The target is bacterial ribosome-binding factor A.

Target sequence: MSRRRWGDPLARDPKRRQARVNDLIRRNLSLILEREYRDQLAAMATVTEVRITGDLRHARVFVAVTAEPERQEQTIRRLKELSPELRSLLGREIILKHVPSLEFILDLSAERARRIEELLQGYDSEAEHDDHND

Starting binder: MYVVRSPDPERLRRLFREFLDGRPDDDVVAQVGGGGTSIIIRVLDDEEDDEEVYREFRRFEEQQ

Predicted structure:
């Protein structure tokens, strides 16, 4: 029978499997980057999210880079160049039936959130006529 | 947690990959540990099947 048990609300399938593989990839890639590639990247890179396809063949790896836009771009470009090496190292740490391809994507969400916080902090200073500078 | 250890890490990984190739589903993985000398077998969909898969792999390993 090629399908899982039908009618069982607790039976979990593709989405649970994808979530577990996403977490494994995120954790292991983070360690690989921190331990072996810290000095090879133009800036600090943090894996924020992994999204694997349902067939487990292709993984999008979202990376936040703490740097100016030019160094962010340099860092992502370097990660893309390293993708075959990183895929190979991942396959040595996690044994999967198929090691997924890795596509690195710059994650700007943290930078956007920080900019909003700076604007809100500026409003407080101007609006309150406050002598303290936070 | 179901750990398999080997003094020959290359053989261990090759055998586990061959074991996975023989399975119809993408439902089992292993985390490599002990500097490459061990693997921790995990079932992706149902944690209660880990022991069964472990025993299947040990049997597969003995047949090699």
């Amino acid at each position: 029978m090629s399908r899982r048990r039908w009618g069982d609300p607790l039976a979990r399938d593709p989405k649970r499997r994808q979530a577990r593989v996403n977490d494994l990839i995120r954790r292991n890639l983070s360690l690989i980057l921190e331990r072996e590639y810290r000095d090879q990247l133009a800036a600090m890179a943090t894996v924020t999210e992994v999204r694997i396809t349902g067939d487990l063949r292709h993984a999008r790896v979202f990376v936040a880079v703490t740097a100016e836009p030019e160094r962010q771009e340099q860092t992502i470009r370097r990660l893309k160049e390293l993708s075959p090496e990183l895929r190979s190292l991942l396959g040595r740490e996690i044994i999967l039936k198929h090691v997924p391809s890795l596509e690195f994507i710059l994650d700007l969400s943290a930078e956007r959130a920080r900019r909003i916080e700076e604007l809100l902090q500026g409003y407080d200073s101007e609006a309150e006529h406050d002598d303290h500078n936070d | 947690m179901y750990v398999v250890r080997s003094p020959d890490p290359e053989r261990l990984r090759r055998l586990f990959r061959e074991f996975l190739d023989g399975r119809p589903d993408d439902d089992v993985v292993a985390q490599v540990g002990g500097g490459g000398t061990s693997i921790i077998i995990r079932v992706l969909d149902d944690e209660e099947d880990d022991e069964e898969v472990y025993r299947e792999f040990r049997r597969f390993e003995e047949q090699q």

All structures here were computed, and every binding outcome is a prediction drawn from them rather than a measurement.

## Mutant 1: F16V+L44R

For F16V+L44R, predicted binding was far worse than for the starting design. F16, on the binder's first helix, had rested against target I95, while loop residue L44 lay against target R17 and V21. The mutant could not be placed reliably. Valine may reach too little of I95, and arginine may be repelled by nearby target arginines, but neither effect was isolated.

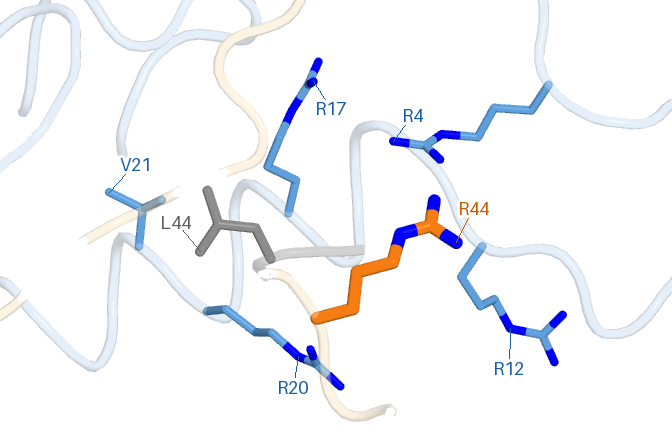
L44R overlaid on the earlier pose near target R17, R20 and V21, with the old side chain gray, the new one orange and target residues blue. These views use one predicted model apiece and draw its polar contacts as dashes; the discussion ignores those that don't recur across predictions.

## Mutant 2: Q31E

Calculations indicated that Q31E was roughly neutral toward complex formation. On the binder's second strand, Q31 had hydrogen-bonded to target N28 and the E93 backbone. Glutamate kept the N28 bond and traded the other for a salt bridge to target R27 and contact with L24, apparently an even exchange.

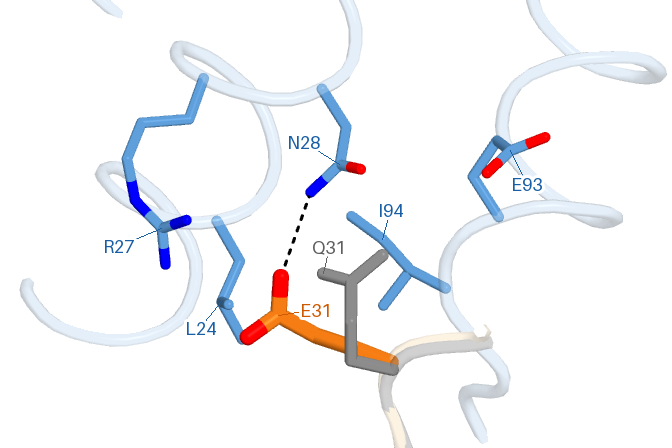
Q31E with target L24, R27, N28 and E93.

## Mutant 3: A30L+E47W

With A30L+E47W, binding was expected to fall sharply, and no dependable pose emerged. Strand residue A30 had paired backbone to backbone with target I95, and E47, on the second helix, had formed a salt bridge with target R20. Crowding the strand or removing the charge could each be responsible.

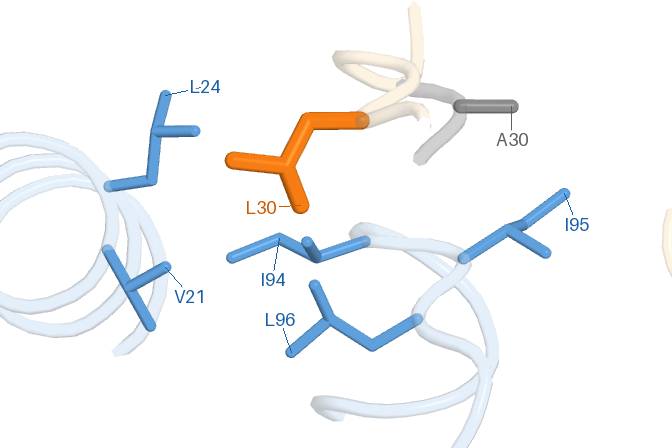
A30L with target I94, I95 and L96.

## Mutant 4: R23I

R23I gave a predicted loss in affinity. This loop position kept its backbone hydrogen bond to target K97, and isoleucine added contact with target W6. However, binder D26 lost its K97 contact and its backbone bond to target R17. New salt bridges from binder D26 and D27 apparently did not compensate.

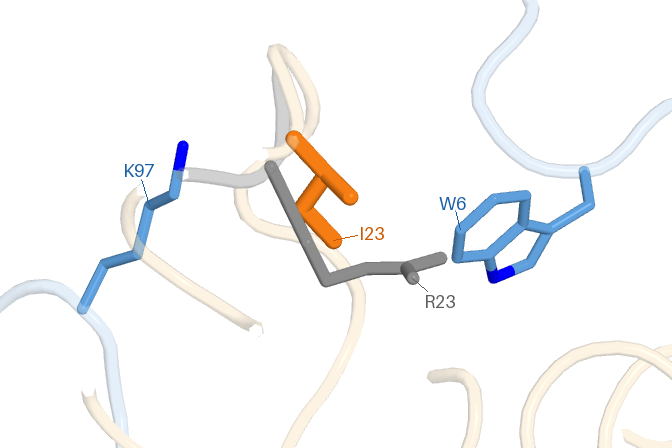
R23I with target W6 and K97.

## Mutant 5: E61L

For E61L, the computed verdict was unfavorable. Neither side chain at this second-helix position touched the target consistently. Binder D26 again lost its K97 contact and R17 backbone bond, while D27 gained a salt bridge to target R12. Local contacts do not explain these distant changes.

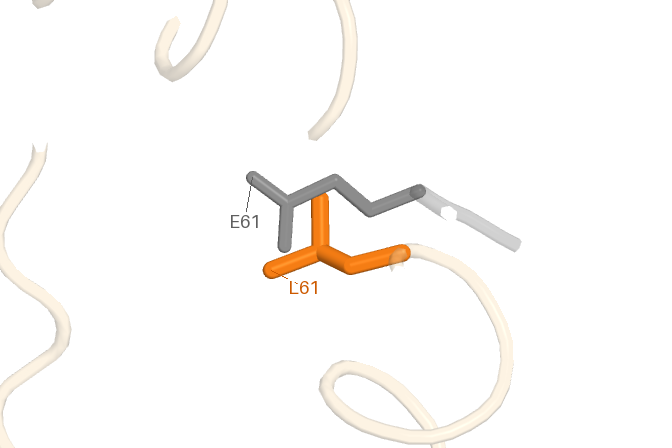
E61L, with no target residue close enough to draw.

## Mutant 6: D21N+L44T

D21N+L44T probably cost a great deal of affinity, judging by the prediction, which found no settled pose. Helix residue D21 had only grazed target K97, whereas L44 had covered target R17 and V21. Threonine's smaller nonpolar surface is a plausible cause, though the lost negative charge may also matter.

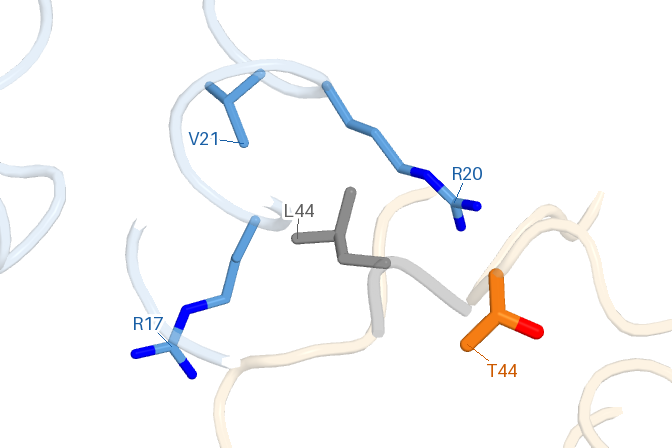
L44T overlaid on the earlier pose near target R17, R20 and V21.

## Mutant 7: D26M

The D26M interface was predicted to bind far worse, with no trustworthy placement. Loop residue D26 had nestled against target L56 and K97, its backbone bonded to target R17. A short acid plausibly suits these basic neighbors better than a long, neutral methionine.

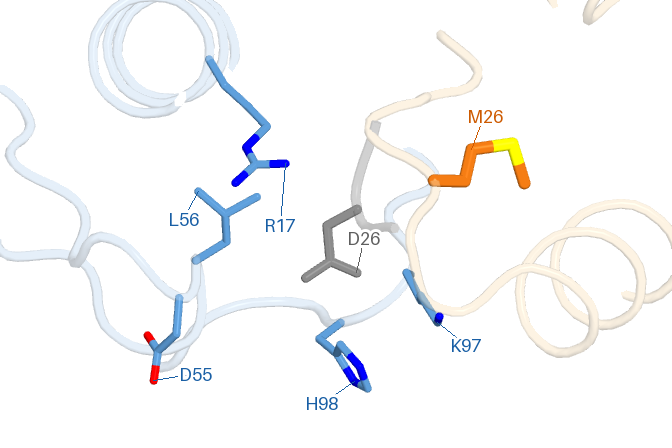
D26M overlaid on the earlier pose near target R17, L56 and K97.

## Mutant 8: F16M+R23L

Calculations indicated that F16M+R23L strongly disfavored complex formation. Methionine still met target I95, and leucine kept the backbone bond to target K97. Yet binder R13 lost contact with I95, and D26 exchanged its backbone bond to target R17 for a salt bridge. As with R23I, extra salt bridges did not ensure a better outcome.

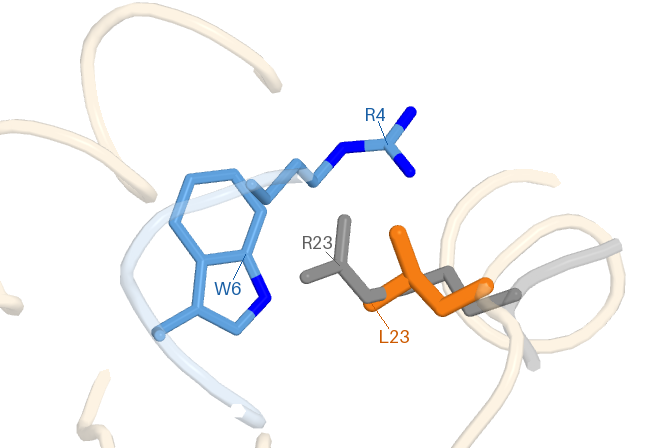
R23L with target R4 and W6.

## Mutant 9: A30L

With A30L alone, binding was expected to drop steeply, and the complex could not be modelled with confidence. This mutation was therefore sufficient for a loss like that of mutant 3. Alanine sat against target I95 where the two backbones paired, so leucine probably holds them apart.

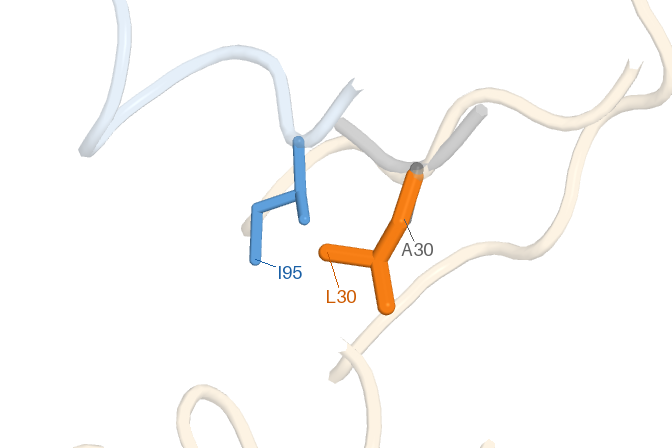
A30L with target I95.

## Mutant 10: L20M+L44F

L20M+L44F brought a large predicted loss in affinity. On the first helix, methionine kept leucine's contacts with target I95, L96 and K97 and added a backbone bond to K97. F44 lay against target R20 and V21, giving up the R17 contact and the backbone bond to R20. Poorer fit at binder position 44 is plausible but was not isolated.

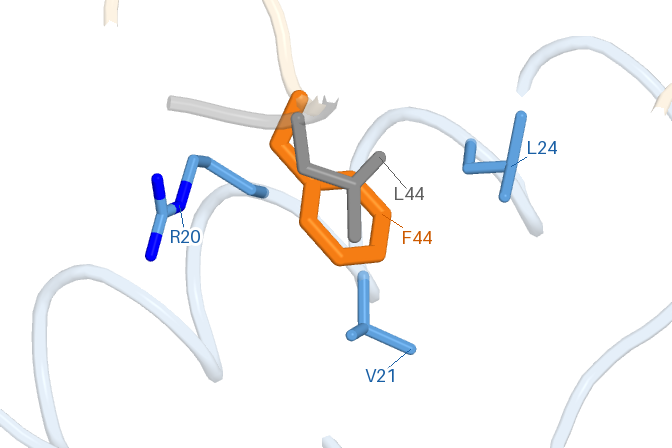
L44F with target R20, V21 and L24, the old binder overlaid on the new pose.

## Mutant 11: V29E

For V29E, the computed verdict was strongly unfavorable, and the pose was uncertain. Strand residue V29 had fitted against target L24 and L96. Burying a carboxylate between leucines is probably costly, even on a target so rich in arginine.

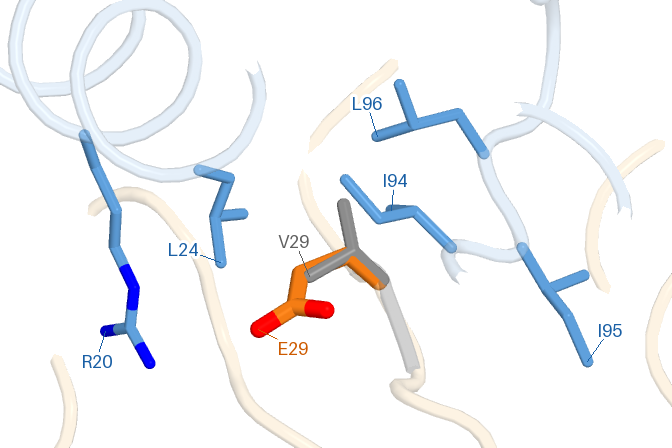
V29E with target R20, L24 and L96.

## Mutant 12: A30M

A30M probably lost much affinity, as the prediction gave no reliable complex. Methionine is more flexible than leucine, yet it also failed to replace the alanine beside target I95. This suggests that size is the constraint.

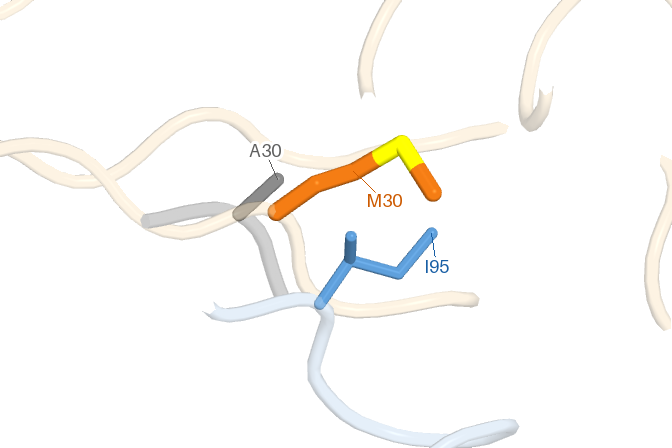
A30M with target I95.

## Mutant 13: R23L+I39D

The R23L+I39D interface was predicted to bind far worse and had no clear pose. R23 had bonded through its backbone to target K97, while I39, on the third strand, only brushed target I95. Aspartate might disturb the binder's hydrophobic packing, but R23L had already appeared in a poor mutant, so the cause remained unresolved.

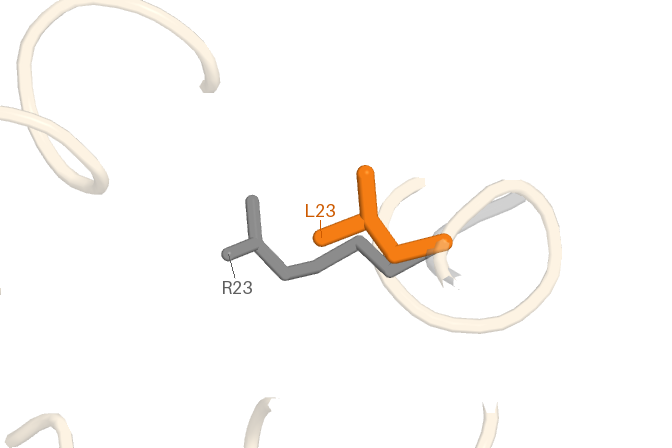
R23L overlaid on the earlier pose, with no target residue close enough to draw.

## Mutant 14: R17Q+E47D

Calculations indicated that R17Q+E47D favored complex formation, and it replaced the starting design as the current lead. On the first helix, binder R17 had hydrogen-bonded to the target L96 backbone; glutamine bonded to the backbones of both L96 and K97. D47 kept the salt bridge to target R20 without glutamate's packing, and binder D25 gained a bridge to target R17. A neutral amide may suit this basic surroundings better, though the two mutations share the credit.

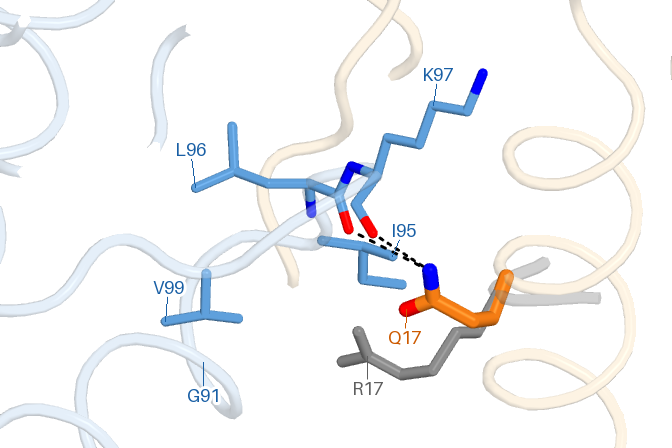
R17Q with target I95, L96 and K97.

## Mutant 15: Q17R+Q31E

With Q17R+Q31E, binding was expected to decrease relative to the current lead. The restored arginine touched target I95 but lost glutamine's bonds to the target backbone, while E31 repeated its earlier contacts. Binder D25 and D47 lost their salt bridges, although D46 gained bridges to target R16 and R20. Since Q31E had been neutral before, the reversal at position 17 is the likelier cause.

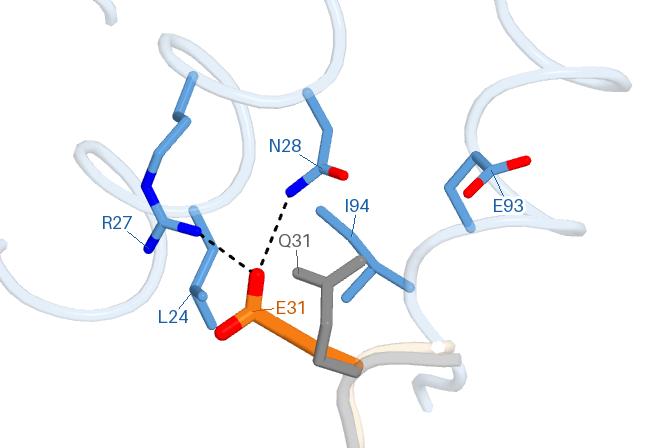
Q31E with target L24, R27, N28 and E93.

## Mutant 16: F16H+E48Q

F16H+E48Q produced a large predicted loss in affinity. Histidine scarcely reached target I95, and second-helix position 48 had no lasting contact before or after. The salt bridge to target R20 moved from binder D47 to D46. A smaller, more polar ring probably covers I95 poorly, though E48Q may have contributed.

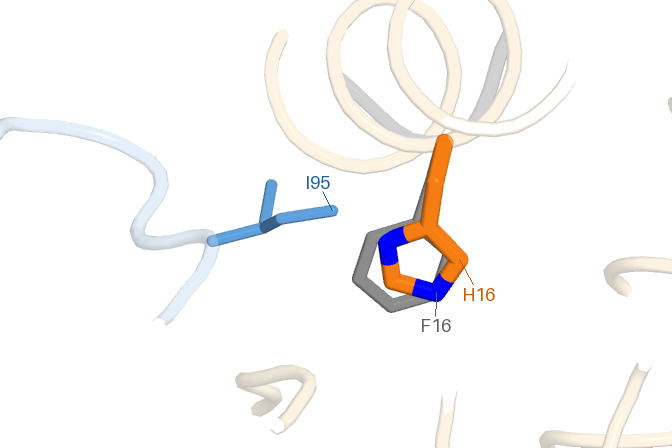
F16H with target I95.

## Mutant 17: V43S

For V43S, the computed verdict was favorable, and it became the current lead, carrying R17Q+E47D forward. This third-strand position bonded to target R20 through its backbone both before and after. Binder L44 lost its own bond to R20, but D45 and D46 engaged target R16, and V29 gained contact with target L24. Serine may help indirectly, by letting the adjoining acidic loop settle differently.

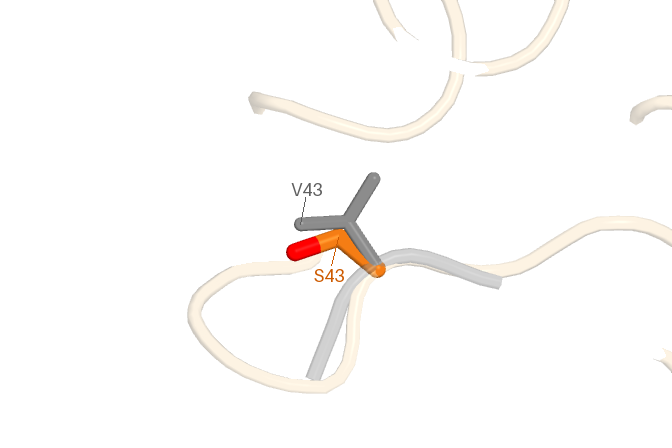
V43S, with no target residue close enough to draw.

## Mutant 18: R13E

R13E probably made no real difference to predicted affinity, and the current lead stood. On the first helix, arginine had bonded to the target G91 and R92 backbones and leaned against R92 and I95. Glutamate kept only the I95 contact, and binder Q31 lost its hydrogen bonds while gaining contact with target L24. Relief of repulsion near target R92 may have offset these losses.

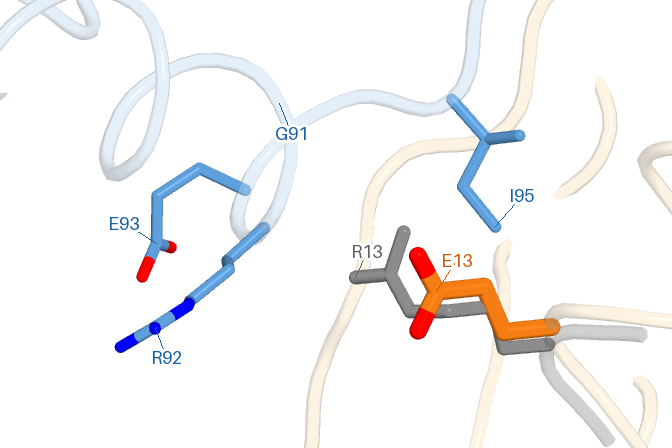
R13E with target G91, R92 and I95.

## What the target wants

The best design was R17Q+V43S+E47D, with a confidently modelled interface and far better predicted binding than the start.

Final binder: MYVVRSPDPERLRRLFQEFLDGRPDDDVVAQVGGGGTSIIIRSLDDDEDDEEVYREFRRFEEQQ

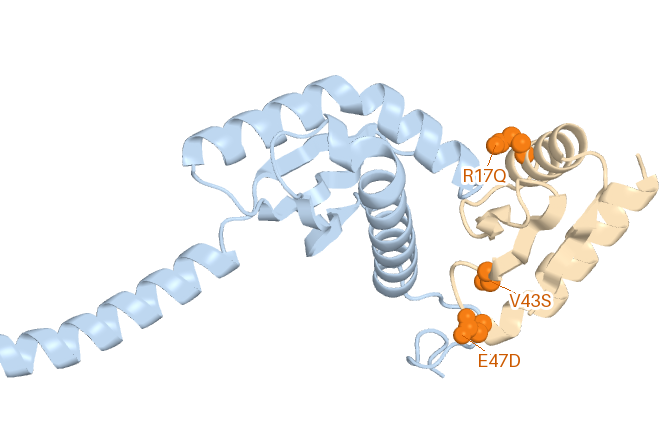
The final complex, with the target pale blue, the binder pale orange and side chains that differ from the start as orange spheres.

The predictions favor a binder that pairs its backbone with target E93 and I95, through V32 and A30, and keeps position 30 small. Around that pairing they favor nonpolar side chains: binder F16 and L20 against target I95, V29 against target L24 and L96, and L44 against target R17 and V21. Every mutant altering F16, L20 or L44 fared far worse, though each carried a second mutation.

At the edges, the predictions favor binder Q17 bonding to the target L96 and K97 backbones, serine at 43, and D26 beside target K97. Aspartates at binder positions 25 and 45 to 47 face target R16, R17 and R20. Binder positions 13 and 31 tolerated glutamate without benefit.

They disfavor bulk at binder position 30, an acid at 29, and hydrophobic replacements for R23, D26 or even the noncontacting E61. Added salt bridges alone were a poor guide, since several mutants gained them and still lost predicted affinity.